Q: Which surface of the target does this binder cover?

A: The target is Cas2, a CRISPR-associated endoribonuclease from Ferroacidibacillus organovorans. The 90-residue minibinder lays two helices across a largely hydrophobic set of strands, reaching the loops and helices around them.

Q: The target sequence is: MAIGRSFYLICYDIRDQKRWRKCHKLLKSYGAPLQYSIFQCHLSKTTMSKLRWELSVIFAEEDSLLIAPIHDADVNRIVQWNVKNIIEKKEDRFKLF

The starting binder is: MNYLKSIFDDLFRDGRELLRANGVEVELFGKSRDSISLQRLQLFIAEAVAEIILAAPGASPEEIAEQARPALRRMLERWLERLRERRRRH

Co-folded model of the target and the binder:
Amino acid sequence: MAIGRSFYLICYDIRDQKRWRKCHKLLKSYGAPLQYSIFQCHLSKTTMSKLRWELSVIFAEEDSLLIAPIHDADVNRIVQWNVKNIIEKKEDRFKLF
Amino acid sequence: MNYLKSIFDDLFRDGRELLRANGVEVELFGKSRDSISLQRLQLFIAEAVAEIILAAPGASPEEIAEQARPALRRMLERWLERLRERRRRH
Repeated sequence: MAIGRSFYLICYDIRDQKRWRKCHKLLKSYGAPLQYSIFQCHLSKTTMSKLRWELSVIFAEEDSLLIAPIHDADVNRIVQWNVKNIIEKKEDRFKLF
Repeated sequence: MNYLKSIFDDLFRDGRELLRANGVEVELFGKSRDSISLQRLQLFIAEAVAEIILAAPGASPEEIAEQARPALRRMLERWLERLRERRRRH
């Protein structure tokens, strides 16, 4: 169980205060905030998949999400897709996996 | 753990200073004319860190901080250019 856990950075830009609070409360059950809307979580891939699904229920089209694994074999896949789209277009939304 | 928080705090301070030097204030929602939302600045910081992790898997926290700072500066400078183009003062 603990052997397969990776660290994840999770950052969000949510345009509605009610949804922001839901996201923040959800993420506090999985990890710790590093800043206002940046969390660090230590999760297995299975738990990360569950979290991604839970986040998808909260997020609207106007919201943005970045998930980046740290020290994980999958880091290249997630960072290349999410970061480029989110930063260059303010209205773009991070695609959930 | 303390290293990552310190990295993000330092990058936030650096980013805020750069923006302020260019007439942009950080605000919670970023509604004022020459402002950026807190969440948007934090997305830039997170992207800069993620970019370094992508480029240098296994980099130490210190290496991430050192390399993320110029990446963040480049991202913010590009954002500032786009902002000024959209708002055209004359």

What are the comparisons based on?

A: All structures and verdicts on binding come from prediction, not measurement. Each trial changes the parent sequence, the best binder so far, and is compared with it.

Q: The first trial changes Phe12 to Arg in binder helix 1, where the ring grazes target Gln35. What happens?

A: Predicted binding is much weaker. Arg12 hydrogen-bonds to Gln35, but the binder shifts, and its Phe8 loses contact with target Leu34 and a backbone hydrogen bond to Gln35. Phe12 may help position the helix.

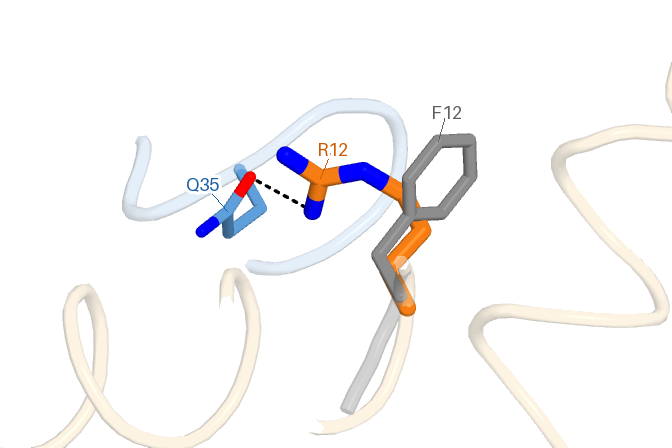
Phe12 to Arg is shown beside target Gln35, with the old side chain gray, the new one orange and target residues blue. Here and below, any dashes link polar atoms that lie close in one sampled model; the text follows the consensus of the predictions, so the two can differ.

Q: What about Glu47 to Asp with Ile53 to Lys, in helix 2? Glu47 rests against target Val83, and Ile53 against target Ile70 and Val75.

A: The design ranks far lower, with no reliable placement on the target. Lysine's charge probably suits that hydrophobic patch poorly, though shortening Glu47 could also matter.

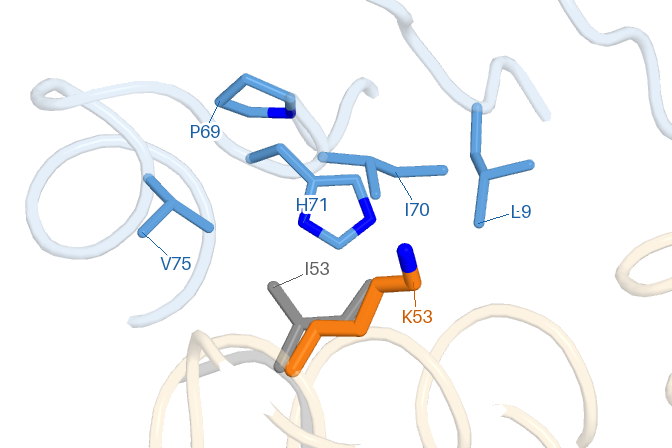
Ile53 to Lys appears near target Ile70 and Val75.

Q: Next come Phe8 to Gln, Gln39 to Leu and Leu43 to Val. Phe8 sits among target Leu9, Leu34, Gln35 and Ile38. In helix 2, Gln39 hydrogen-bonds to target Trp20 and the Ile14 backbone, while Leu43 meets target Cys11 and Ile86.

A: The modelled interface deteriorates sharply, leaving no dependable pose. Both hydrophobic packing and hydrogen bonding are probably sacrificed, but their shares cannot be separated.

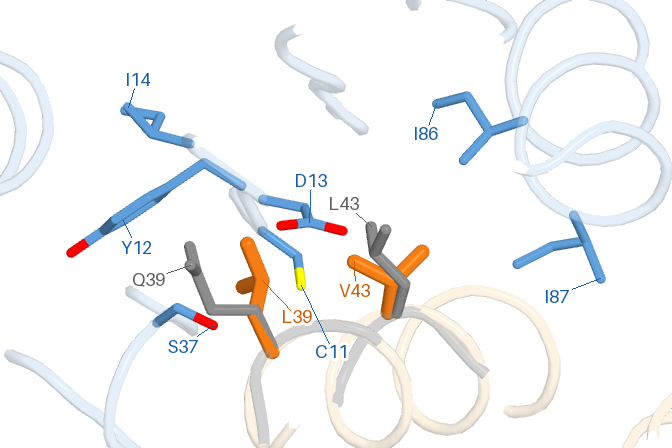
Gln39 to Leu and Leu43 to Val are shown with target Cys11, Ile14 and Ile86.

Q: And Leu4 to Ser with Ala46 to Ile? Leu4, in helix 1, brushes target Leu34, Gln40 and Ile70; Ala46, in helix 2, lies against target Cys11.

A: Predicted affinity falls steeply, and the binder's position becomes uncertain. Isoleucine may crowd Cys11, or serine may remove useful hydrophobic cover.

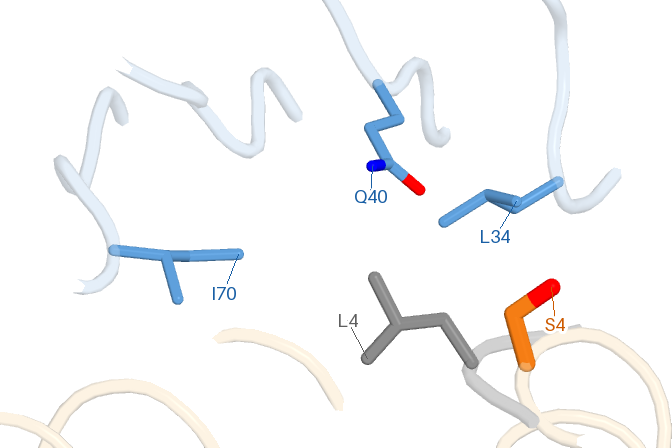
Leu4 to Ser is drawn beside target Leu34, Gln40 and Ile70.

Q: How does Gln42 to Asp fare? This helix 2 glutamine hydrogen-bonds to target Gln35 and Ser37 and touches target Tyr36 and Ile38.

A: It ranks higher and becomes the parent sequence. Asp42 hydrogen-bonds to the backbone of target Tyr36 and Ser37; a short carboxylate plausibly suits that loop's amide groups. Binder Lys5 and Ile45 also gain packing against target Leu34 and Ile38, respectively.

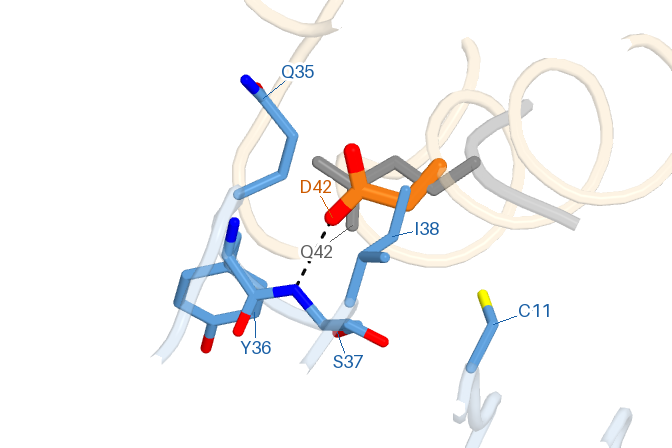
Gln42 to Asp appears with target Gln35, Tyr36, Ser37 and Ile38.

Q: What of Lys5 to Phe with Phe8 to Trp, in helix 1? Lys5 touches target Leu34 and hydrogen-bonds to its backbone, while Phe8 occupies the target patch around Leu9 and Ile38.

A: Predicted binding is far weaker, and no convincing arrangement emerges. Two bulkier residues may overfill this area.

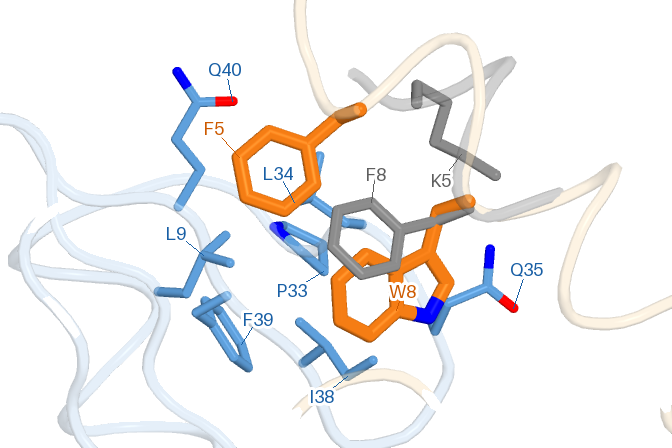
Lys5 to Phe and Phe8 to Trp are shown near target Leu9, Leu34 and Ile38.

Q: Suppose the changes are Phe12 to Met, beside target Gln35, and Leu38 to Phe, where helix 2 meets target Tyr36?

A: The variant ranks lower. Both residues keep their partners, but binder Leu4 and Ile45 lose packing, and Phe8 loses its backbone hydrogen bond. The new shapes may disturb how the helices sit.

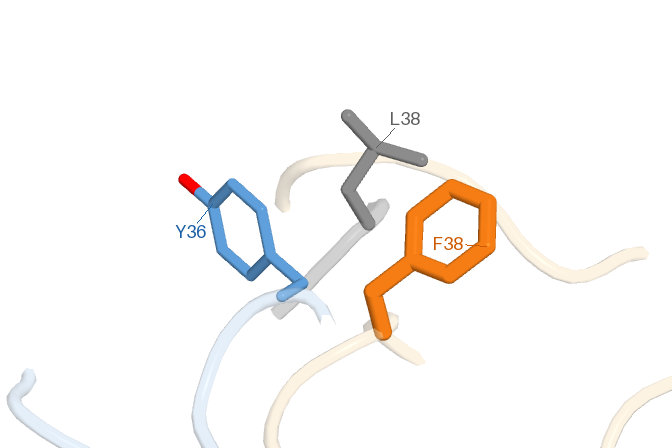
Leu38 to Phe is drawn beside target Tyr36.

Q: Another trial combines Glu47 to Asp, Val49 to Leu and Ile53 to Leu in helix 2. Glu47 now skims target Leu66, while the others contact target Leu9 and Ile70, respectively.

A: Predicted affinity falls a long way, with no trustworthy pose. Each change preserves chemical character, so length and branching probably matter somewhere among them.

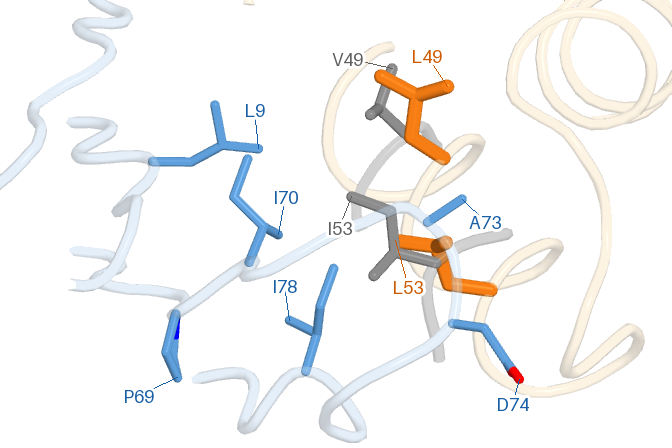
Val49 to Leu and Ile53 to Leu appear near target Leu9 and Ile70.

Q: What follows from Lys5 to Tyr with Gln39 to Ala? Lys5 hydrogen-bonds to target Leu34, and Gln39 to target Ile14 and Trp20.

A: The modelled interface deteriorates greatly. In a shifted pose, Tyr5 touches Leu34 and Ala39 touches target Asp13, but all those hydrogen bonds vanish. A new salt bridge from binder Arg40 to Asp13 apparently cannot compensate.

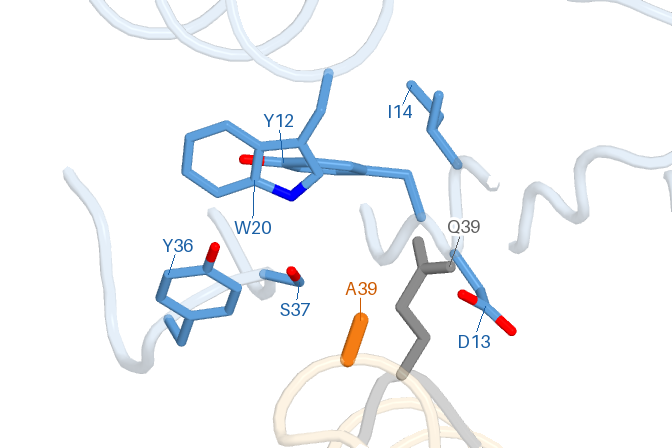
Gln39 to Ala is shown with target Asp13, Ile14 and Trp20.

Q: And Arg40 to Lys with Leu43 to Phe, in helix 2? Arg40 is near the similarly charged target Arg15, and Leu43 touches target Cys11.

A: This ranks much lower. Lys40 grazes target Asp13, and Phe43 reaches target Cys11, Asp13 and Ser64 through Leu66. However, the binder moves, and its Gln39 loses its hydrogen bonds. The ring may gain contacts by displacing its neighbours.

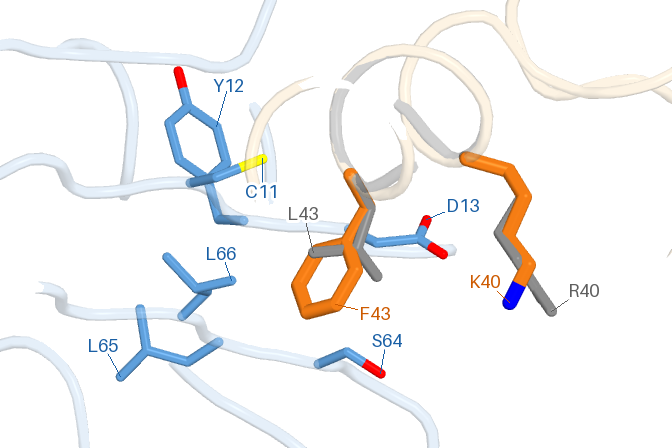
Arg40 to Lys and Leu43 to Phe appear with target Cys11, Asp13 and Leu66.

Q: Consider Asp9 to Ala, Phe12 to Trp and Val49 to Ile. Asp9, in helix 1, hydrogen-bonds to target Gln35, which Phe12 brushes; Val49 meets target Leu9.

A: Predicted binding is much weaker. Ala9 and Trp12 only skim Gln35, and Ile49 has no lasting target contact. Those losses seem to outweigh new contacts, including binder Tyr3 with target His71.

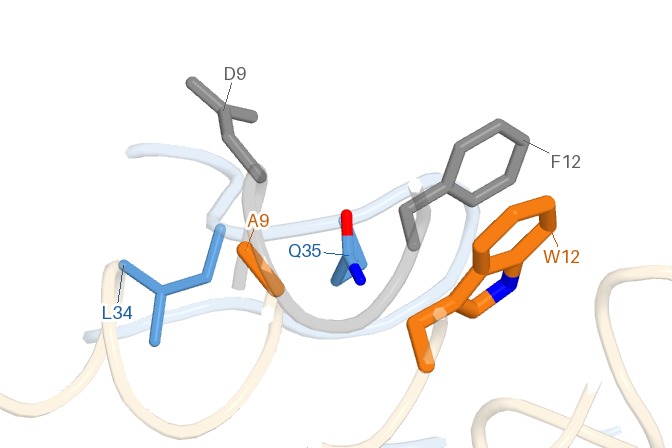
Asp9 to Ala and Phe12 to Trp are drawn beside target Leu34 and Gln35.

Q: What about Met1 to Gln with Ala50 to Val? Met1, in the opening loop, touches target Phe7; Ala50, in helix 2, just reaches target Ala68.

A: The modelled interface improves, and both changes enter the parent sequence. Gln1 makes no consistent contact, while Val50 rests against target Leu66. Better hydrophobic filling is a plausible reason, though neither change is tested alone.

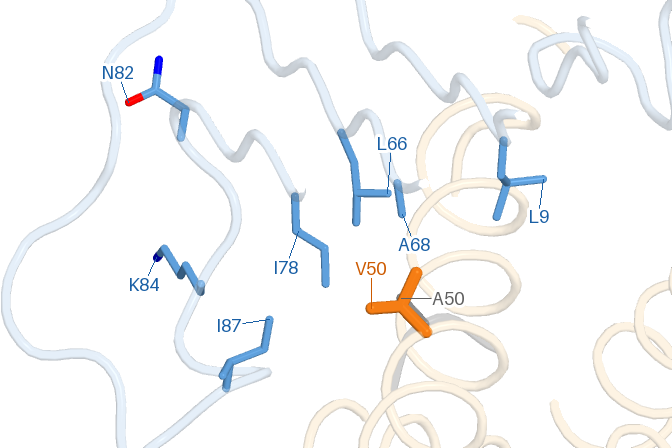
Ala50 to Val is shown near target Leu66 and Ala68.

Q: How about Glu47 to Gln alone, where the glutamate lies against target Val83?

A: Predicted affinity is essentially unchanged, so the parent sequence stays. Gln47 keeps Val83, adds target Leu66 and Ile87, and hydrogen-bonds to target Gln80. Extra contacts need not bring a gain.

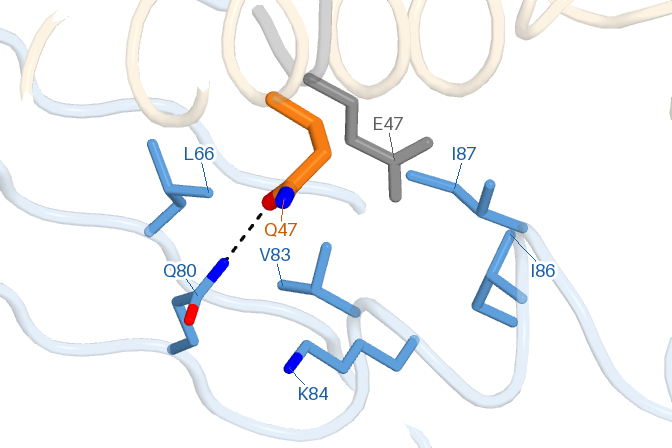
Glu47 to Gln appears with target Leu66, Gln80, Val83 and Ile87.

Q: Next is Gln39 to Leu with Ile53 to Trp. Gln39 now hydrogen-bonds to target Asp13, Ile14 and Trp20, and Ile53 touches target Ile70.

A: The pair ranks far lower and cannot be placed reliably. Leucine's side chain cannot form those bonds, and tryptophan may be too large; either could be responsible.

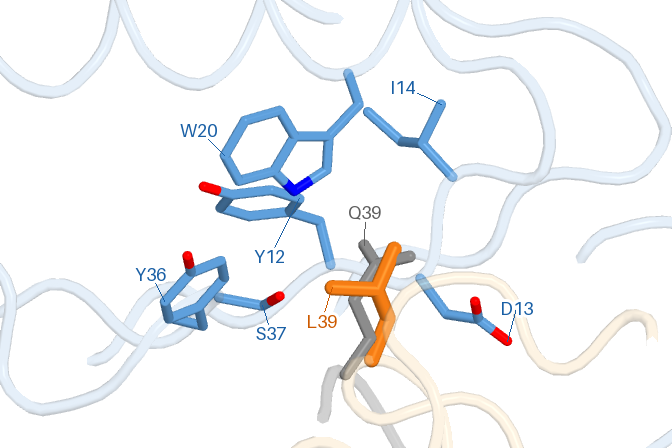
Gln39 to Leu is drawn with target Asp13, Ile14 and Trp20.

Q: And Leu54 to Ala, where helix 2 covers target Val75 and Ile78?

A: Predicted binding is weaker. Ala54 hardly reaches Ile78, and the pose moves. Leucine's length probably helps seat the helix on this hydrophobic patch.

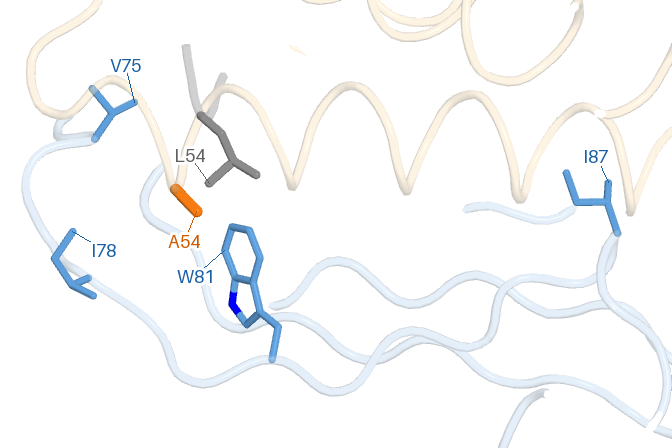
Leu54 to Ala is shown beside target Val75 and Ile78.

Q: What does Phe12 to Leu do, given the ring's faint contact with target Gln35?

A: Predicted affinity falls. Leu12 packs more closely against Gln35, but the binder shifts, losing hydrogen bonds from its Asp9 to Gln35 and its Gln39 to target Asp13. Again, phenylalanine seems to support the overall arrangement.

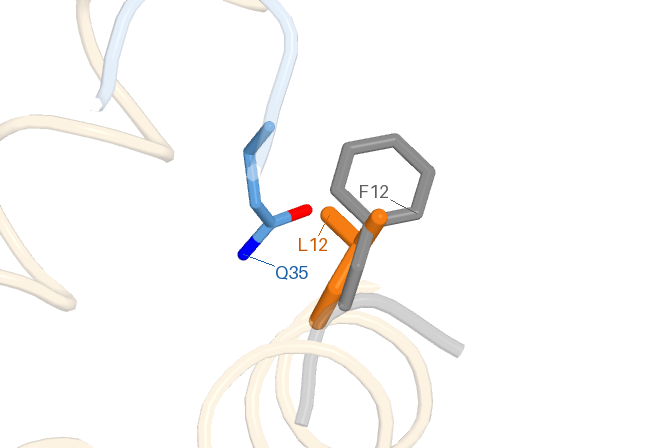
Phe12 to Leu appears beside target Gln35.

Q: What about Leu38 to Ile and Ala46 to Lys, at positions touching target Tyr36 and Cys11, respectively?

A: The modelled interface deteriorates severely, with no credible pose. As with isoleucine earlier, position 46 may lack room, although the change at 38 could contribute.

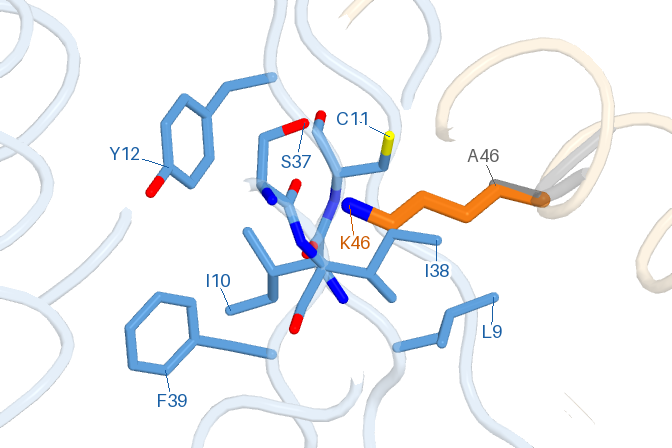
Ala46 to Lys is drawn near target Leu9, Cys11 and Ile38.

Q: Now take Leu43 to Met, Ile45 to Met and Glu47 to Gln, all in helix 2. Leu43 contacts target Cys11 and Val83, Ile45 target Ile38, and Glu47 target Val83.

A: Predicted affinity rises, and all three are carried forward. Met43 lies against target Cys11, Tyr12, Ser64 and Leu66, and Met45 against target Gln35. Gln47 touches target Ile87 and hydrogen-bonds to the target's Asn85 backbone. Flexible methionine may fit at 43 where a rigid ring struggles, but no single change can claim the gain. Binder Phe8 loses its backbone hydrogen bond, so that bond appears dispensable.

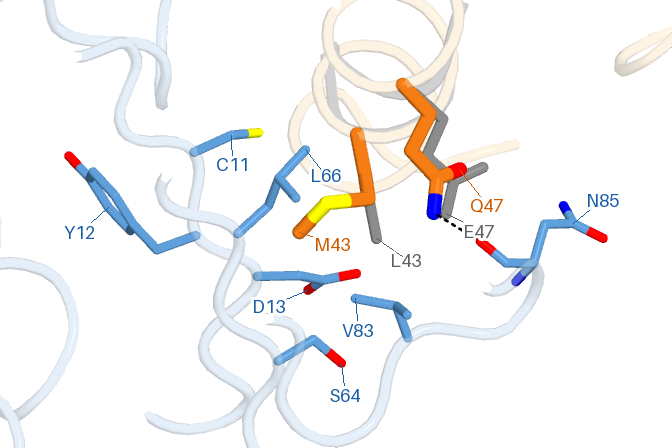
Leu43 to Met and Glu47 to Gln are shown with target Cys11, Leu66 and Asn85.

Q: And Leu4 to Asp, Asp42 to Glu and Glu51 to Met? Leu4 touches target Ile70, Asp42 bonds to the target's Tyr36 and Ser37 backbone, and Glu51, in helix 2, has no regular target partner.

A: The design ranks lower. Glu42 keeps those bonds, while Asp4 and Met51 make no stable contact. The binder shifts, and its Lys5 and Ile53 lose packing. Removing leucine or lengthening the acid could explain this.

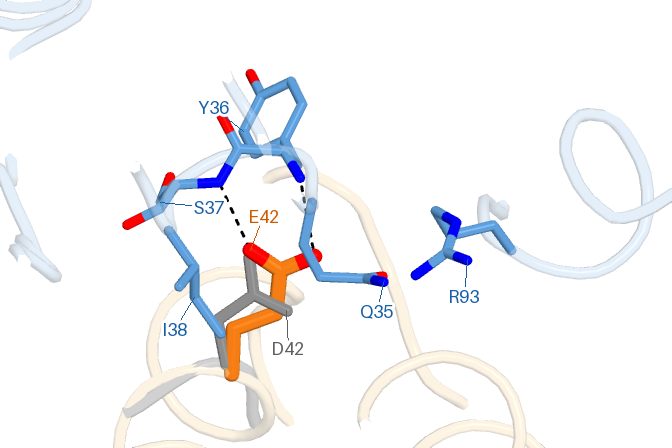
Asp42 to Glu appears with target Gln35, Tyr36, Ser37 and Ile38.

Q: Which design stands highest overall?

A: The one carrying Met1 to Gln, Gln42 to Asp, Leu43 to Met, Ile45 to Met, Glu47 to Gln and Ala50 to Val. Its interface is confidently modelled, and its predicted binding is far stronger than at the start.

Its sequence is: QNYLKSIFDDLFRDGRELLRANGVEVELFGKSRDSISLQRLDMFMAQAVVEIILAAPGASPEEIAEQARPALRRMLERWLERLRERRRRH

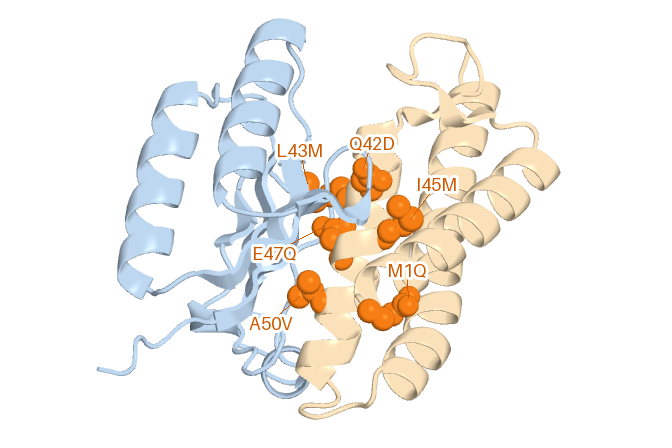
The whole final complex shows the target in pale blue and the binder in pale orange, with changed side chains as orange spheres.

Q: So what does this target want from a binder?

A: The predictions favor fitted hydrophobic packing bordered by precise hydrogen bonds. The clearest preference is binder Asp42 against the target's Tyr36 and Ser37 backbone. They also favor keeping Gln39 for target Ile14 and Trp20, Lys5 for target Leu34, and Asp9 for target Gln35, though that evidence comes from combined changes.

For packing, the favored binder puts Phe8 against target Leu9 and Ile38, Leu38 against target Tyr36, flexible Met43 and small Ala46 over target Cys11, and Val50, Ile53 and Leu54 along the target patch from Ala68 to Ile78. Phe12 is worth retaining despite its slight contact. The predictions discourage trimming Leu54 and, more tentatively, bulk at 46, charge at 53, bigger rings at 8, a ring at 43, or losing the amide at 39.